# A nanobody against a DUF7674 domain-containing protein

The target is a DUF7674 domain-containing protein from Pseudomonadota.

Target sequence: MSTNHQDDLLAELVKIFPEFRAVWEEENEDEEFRSSSLHSVYMSFLPFVAVAHPTQKQWQLLADHLSEAVASGADRENAADTCFLEHLHQVRLNKILRPLLSKAALAYVRV

Starting nanobody, numbered sequentially along its chain: QVQLQESGGGLVQAGGSLRLSCAASGNTSGIRAMGWYRQAPGKEREFVAAIFRGGIAFYADSVKGRFTISRDNAKNTVYLQMNSLKPEDTAVYYCASFKQSYWGQGTQVTVSS

Predicted structure:
């Protein structure tokens, strides 16, 4: 049984990127790989964003989402940091997102 | 830590085919997607193709219909079948795991006219 927190996060990301729902569902069909954590959603989401060719509007909406997650603190902030923000440089998304993020969220992004 | 080993590059004439492979080893338990980027001399590295563990694949417009990505999850290996090669496909091709490991060392593909 999933928590409202994971379902809420998934819904937020799918609102920005509708195609992510299919990717999430396909990757999480296997019970051994399935997780109810916020972290697992971002772990699937990062490589998806890297290949999704976001529009300018999607970039801004994503940056707003991440900034709000950091501002919320606790589990939202931890998942957004450890499974998304601190890895942006590894997929070359740091340069695109850095100018759009809040100061607090930007502190997690490596150069 | 994940290590990526590319193979299968080489010299081929335009219209020809090559098949690239990339094997992932080390701590592979969190790998969701694998794929390929390429970098031609004097250009920025660009996305070529990626495939998610469930089989959904994405392609750059420039290679759609000519390149096919596939993966063997049991071997943590991804393949790029490149058909109808053009001189514009000449580049170093880098495997990507989209997690902690950034890139392999790359494999050179050279397409002559």
């Amino acid at each position: 049984m999933s928590t409202n927190h994971q379902d809420d996060l998934l819904a937020e990301l799918v609102k920005i990127f509708p195609e992510f729902r299919a990717v999430w569902e396909e990757e999480n069909e296997d019970e051994e790989f399935r997780s109810s954590s916020l972290h697992s959603v971002y772990m699937s989401f990062l490589p998806f964003v890297a290949v999704a060719h976001p529009t300018q509007k999607q970039w801004q909406l994503l940056a707003d989402h991440l900034s709000e997650a950091v501002a919320s603190g606790a589990d939202r902030e931890n998942a957004a940091d450890t499974c998304f923000l601190e890895h942006l440089h590894q997929v070359r998304l740091n340069k695109i997102l850095r100018p759009l993020l809040s100061k607090a969220a930007l502190a997690y992004v490596r150069v | 830590q994940v290590q990526l080993q590319e193979s299968g590059g080489g010299l081929v004439q335009a219209g020809g085919s090559l098949r690239l492979s990339c094997a992932a080893s080390g701590n592979t338990s969190g790998i969701r997607a694998m794929g390929w980027y390429r970098q031609a001399p004097g250009k920025e590295r660009e996305f070529v193709a990626a495939i998610f563990r469930g089989g959904i694949a994405f392609y750059a417009d420039s290679v759609k219909g000519r390149f096919t990505i596939s993966r063997d999850n049991a071997k943590n290996t991804v393949y790029l079948q490149m058909n109808s090669l053009k001189p514009e496909d000449t580049a170093v091709y880098y495997c990507a795991s989209f997690k902690q490991s950034y890139w392999g060392q790359g494999t050179q593909v050279t397409v002559s006219s």

All structures and outcomes here are computed predictions, and none has been checked by experiment.

## CDR2 and the target surface from V23 to V51

If we introduce R53V, we see looser predicted binding. The binder's R53, in CDR2, forms a salt bridge with target D30 and rests against target F33. With valine, the model finds no reliable bound arrangement, perhaps because this short, branched side chain cannot reach that patch. R53 stays.

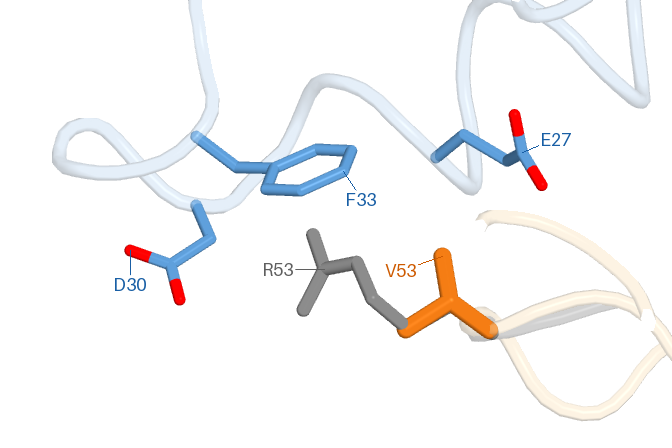
R53V laid onto the earlier design's pose, with the old side chain in gray, the new one in orange and target E27, D30 and F33 in blue. In every panel, a dashed line is a polar contact in that particular model; the description keeps to bonds found in a majority of the models.

Following G54V, the binder is expected to hold the target less tightly. G54 in CDR2 only grazes target E26, and the valine variant has no dependable placement. So slight a contact explains little, though the loop may need the small size or backbone freedom of glycine. The starting sequence remains the working design.

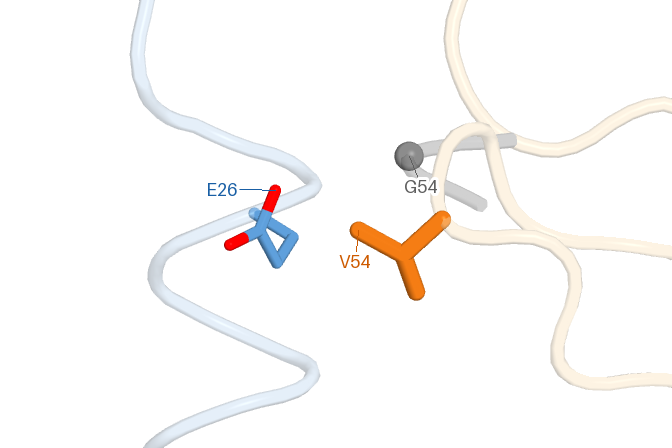
G54V beside target E26.

Here A50M and I56T, both in CDR2, together raise predicted binding. The binder's A50 hardly reaches target V51, whereas the longer, nonpolar methionine lies against both P47 and V51. At position 56, isoleucine's packing against target A22, V23 and E26 gives way to a hydrogen bond from threonine to E26.

Other contacts shift too. Binder E44 gains a salt bridge with target R92, and binder R45 no longer holds its positive charge close to that arginine. Binder K99 and W103 meet target M43 and Q90 respectively, while binder F58 loses target V23 and F48. This variant alone cannot divide the credit, and both changes enter the working design.

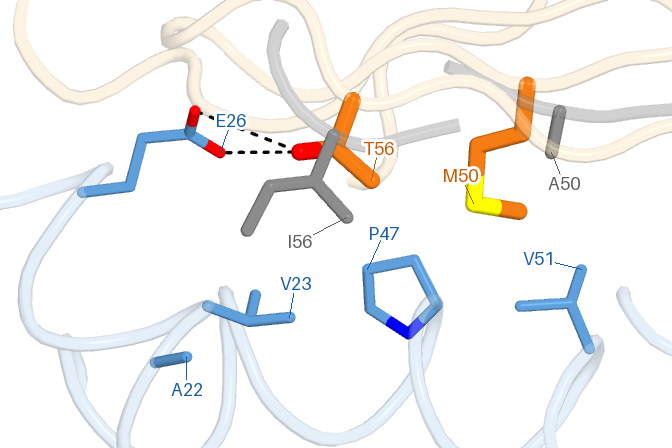
A50M and I56T with target A22, V23, E26, P47 and V51.

## CDR3, CDR1 and the target helices

Y102H is predicted to bind more loosely than the working design. The binder's Y102, in CDR3, lies against target H87 and Q90, while histidine only brushes Q90. The smaller, more polar ring seems to cover this helix surface less well, so tyrosine stays.

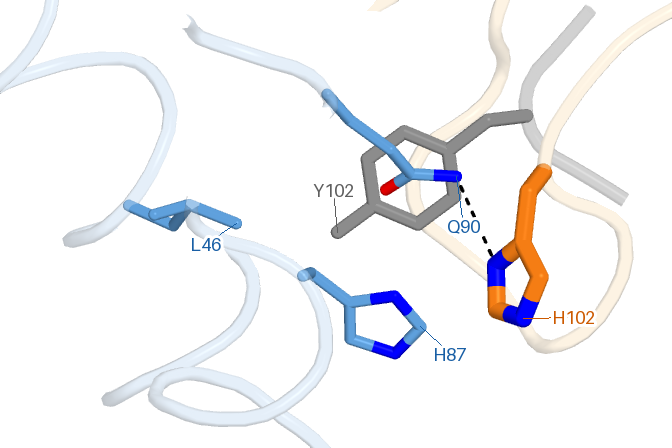
Y102H with target L46, H87 and Q90.

On this prediction, A33V with K99P would make binding much weaker. The binder's A33 in CDR1 sits against target P47, and K99 in CDR3 against target M43. The variant has no convincing docked structure. Valine could crowd P47, or proline could distort the CDR3 backbone, but the effects cannot be separated. Neither change is kept.

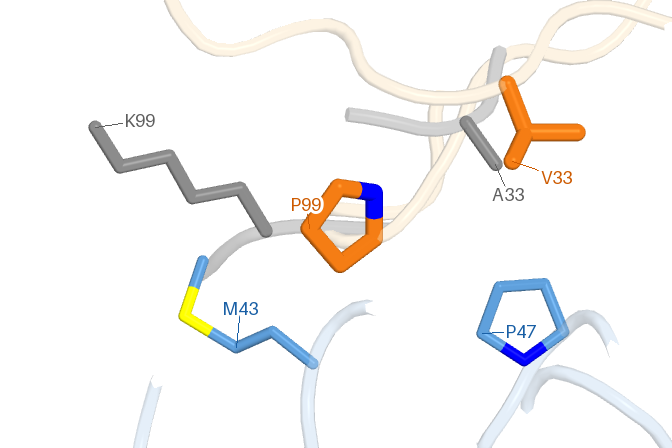
A33V and K99P with target M43 and P47.

## The nonpolar patch at target P47, F48 and V51

If we introduce M50A, we see far looser predicted binding. Returning to alanine removes the side chain that covers target P47 and V51, and the complex is no longer modelled reliably. Since T56 is still present, this isolates the methionine as important to the working design, probably because it fills space over the nonpolar patch. M50 stays.

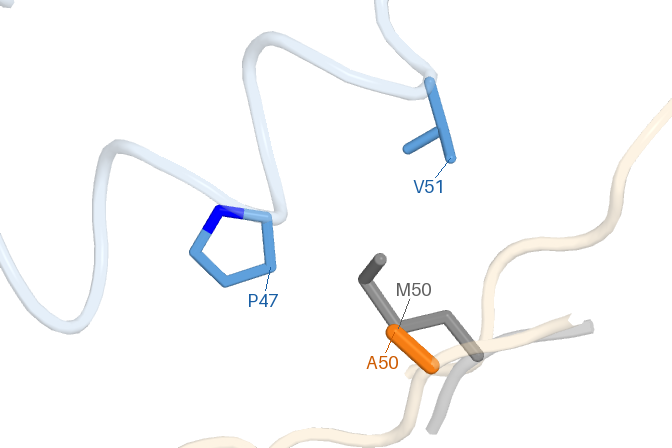
M50A with target P47 and V51.

Following F58M and Q100T, the binder is expected to bind much less tightly. F58 in CDR2 rests on target V51, while Q100 in CDR3 makes only a glancing contact with target H87. No trustworthy pose emerges. The flat, rigid ring may suit V51 better than a flexible methionine does, although the threonine could also be responsible. Both changes are dropped.

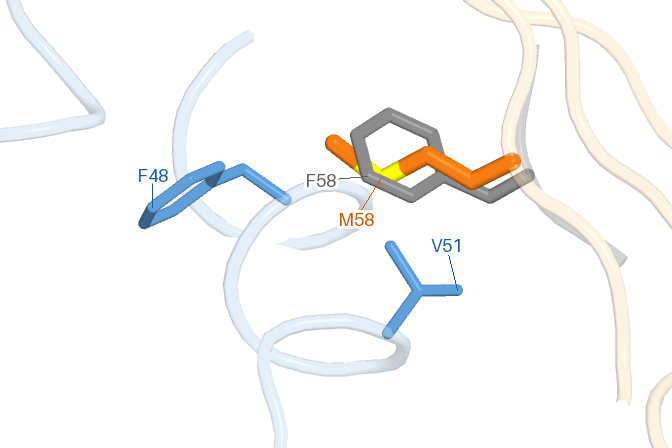
F58M with target F48 and V51.

Here F52I sharply lowers predicted binding. The binder's F52, in CDR2, nestles among target V23, E27, P47 and F48, bridging separate helical stretches. Isoleucine is also hydrophobic, yet it leaves the model without a credible complex. The site therefore appears to need the breadth and shape of the ring, and F52 is retained.

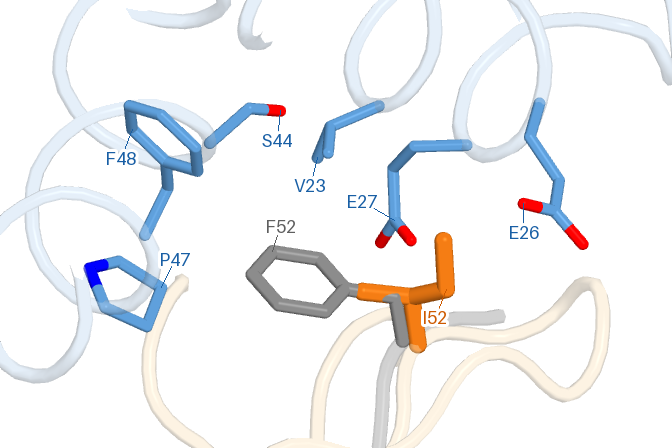
F52I with target V23, E26, E27, S44, P47 and F48.

## Target H87 to V91 and the neighboring loop contacts

Y102F is predicted to bind more tightly than the working design. Tyrosine lies against target H87 and Q90, while phenylalanine lies against Q90 and V91. Removing the hydroxyl preserves the large ring and may let it settle toward the nonpolar valine, a reading that also fits the poorer result with histidine. F102 joins the working design.

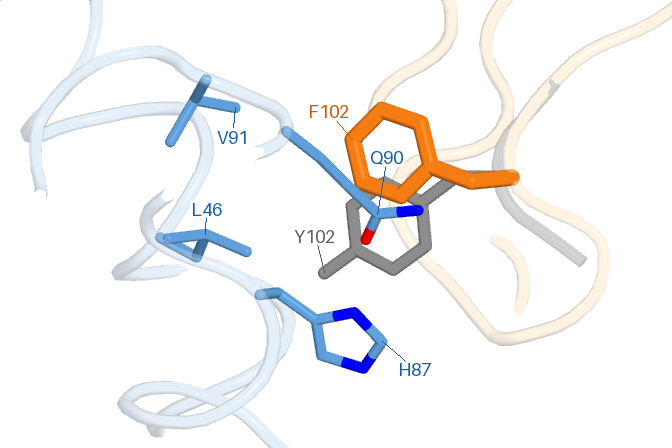
Y102F with target L46, H87, Q90 and V91.

On this prediction, G30L with F58M would make binding much weaker. The binder's G30 in CDR1 lightly touches target F33 and M43, and its F58 covers target V51. The variant cannot be placed with confidence. F58M has now appeared in two much poorer variants, which casts suspicion on it, but a bulky leucine in place of glycine could be disruptive too. Neither is carried forward.

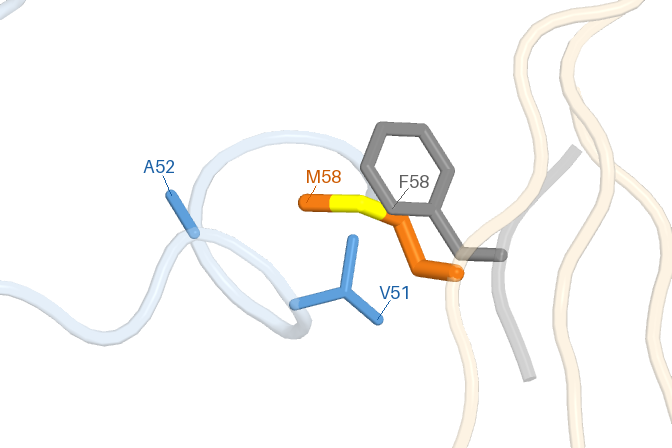
F58M with target V51 and A52.

If we introduce R53S and F98L, we see far looser predicted binding. In the working design, binder R53 pairs with target D30, lies against E27 and F33, and makes a backbone hydrogen bond to E27. F98 in CDR3 covers target P47 and V91. Both replacements are smaller, and no reliable pose remains. Lost coverage at either site could be the cause, so both original residues stay.

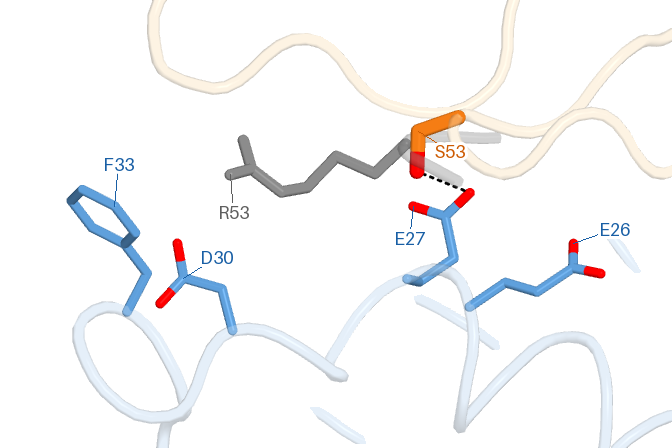
R53S with target E26, E27, D30 and F33.

Following G30A and F102L, the binder is expected to hold the target much less tightly. Binder G30 just skims target F33 and M43, while F102 lies against target Q90 and V91. The bound arrangement becomes uncertain. Leucine may be a poor substitute for the ring, or CDR1 may need its glycine, and the paired changes leave this open. The working design is unchanged.

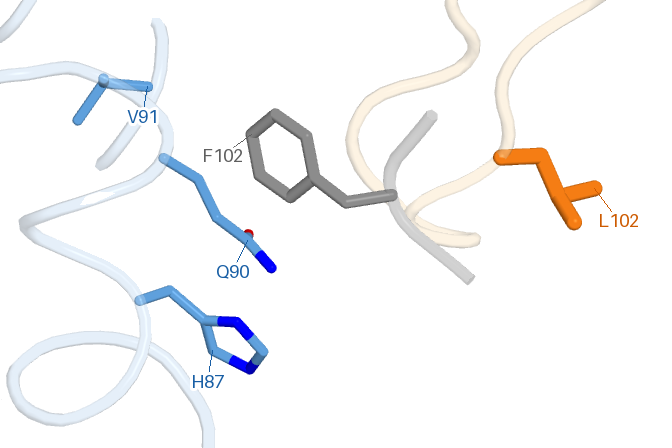
F102L with target H87, Q90 and V91.

## CDR2 and CDR3 at the two sides of the site

Here R53F keeps predicted binding about steady. Phenylalanine gives up arginine's salt bridge to target D30 and its contacts with E27, but still meets target F33. Binder F52 also gains contact with target S44. The salt bridge thus looks dispensable when a large side chain covers F33, which fits the poorer variants carrying valine or serine. With no clear gain, R53 stays.

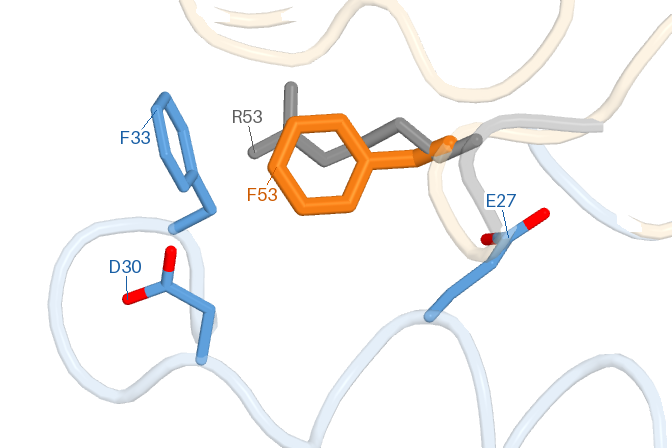
R53F with target E27, D30 and F33.

F102E is predicted to bind far more loosely than the working design. The phenylalanine ring covers target Q90 and V91, whereas glutamate makes no lasting contact with the target. Binder R45 again comes near the like charge of target R92, and binder R53 stops packing against target E27. A carboxylate seems ill suited to a spot that favors a nonpolar ring, and F102 is kept.

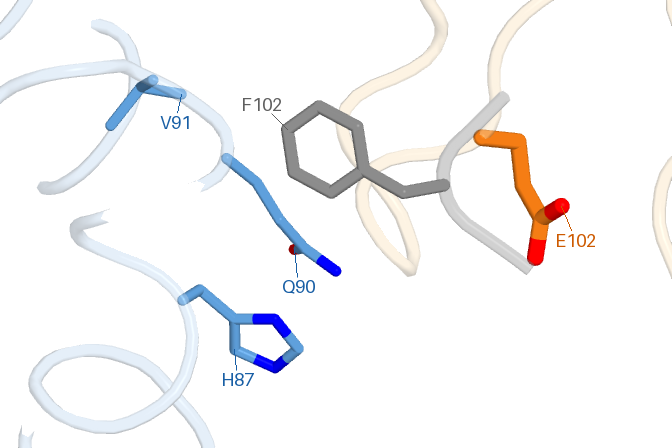
F102E with target H87, Q90 and V91.

On this prediction, T56I would leave binding about the same. Threonine's hydrogen bond to target E26 is exchanged for isoleucine's packing against V23 and E26, and binder R53 loses its packing against target E27. Either kind of contact appears to serve at position 56. Together with M50A, this points to methionine as the main source of the earlier paired gain. T56 remains.

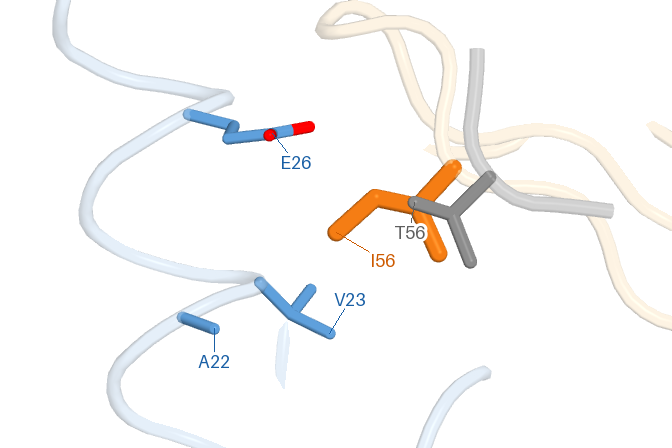
T56I with target A22, V23 and E26.

If we introduce K99Q, we see tighter predicted binding. In the working design, the CDR3 lysine only grazes target M43. Glutamine brushes both M43 and H87, while binder R53 loses its packing against target E27. These faint contacts do not explain the gain, though a neutral side chain may be easier to accommodate beside the interface than a charged one. Q99 enters the working design.

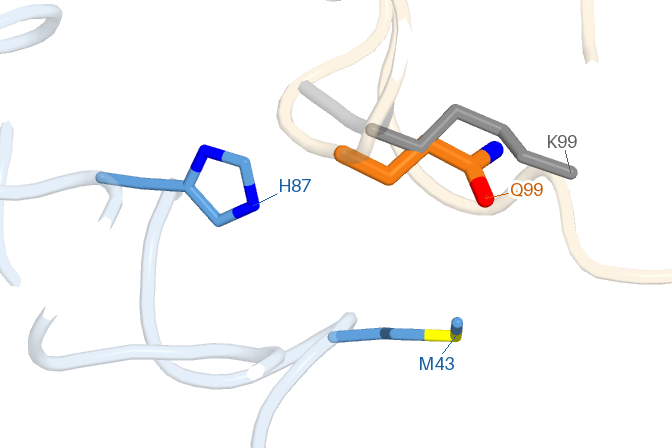
K99Q with target M43 and H87.

## What this target wants from a binder

The best design carries A50M, I56T, K99Q and Y102F. It is predicted to bind far better than the starting nanobody, and its interface is modelled with confidence.

Final sequence: QVQLQESGGGLVQAGGSLRLSCAASGNTSGIRAMGWYRQAPGKEREFVAMIFRGGTAFYADSVKGRFTISRDNAKNTVYLQMNSLKPEDTAVYYCASFQQSFWGQGTQVTVSS

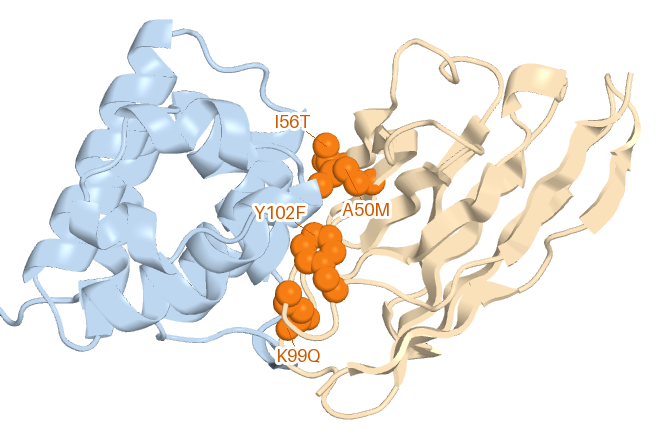
The final complex, with the target in pale blue, the binder in pale orange and the side chains that differ from the start as orange spheres.

The predictions favor broad nonpolar coverage of target P47, F48, V51 and V91. On the binder, the clearest preferences are an aromatic ring at 52, methionine over alanine at 50, and phenylalanine at 102, which meets target H87, Q90 and V91 in the final model. Binder F58 and F98 extend that coverage and look worth keeping, although each was changed only alongside another residue.

Around this core, the predictions allow more choice. Binder position 53 seems to need a large side chain that reaches target F33, either arginine or phenylalanine. Position 56 accepts threonine or isoleucine beside target E26, and position 99 favors glutamine over lysine. The final model also has binder R32 hydrogen bonding to target N28 and binder E44 forming a salt bridge with target R92, though neither position was varied.

The predictions argue against shrinking the side chain at binder position 50, and against isoleucine at 52, valine at 53 or 54, and histidine or especially glutamate at 102. Larger residues at 30 or 33, proline at 99 and threonine at 100 also call for caution, with the caveat that they appear only in paired changes.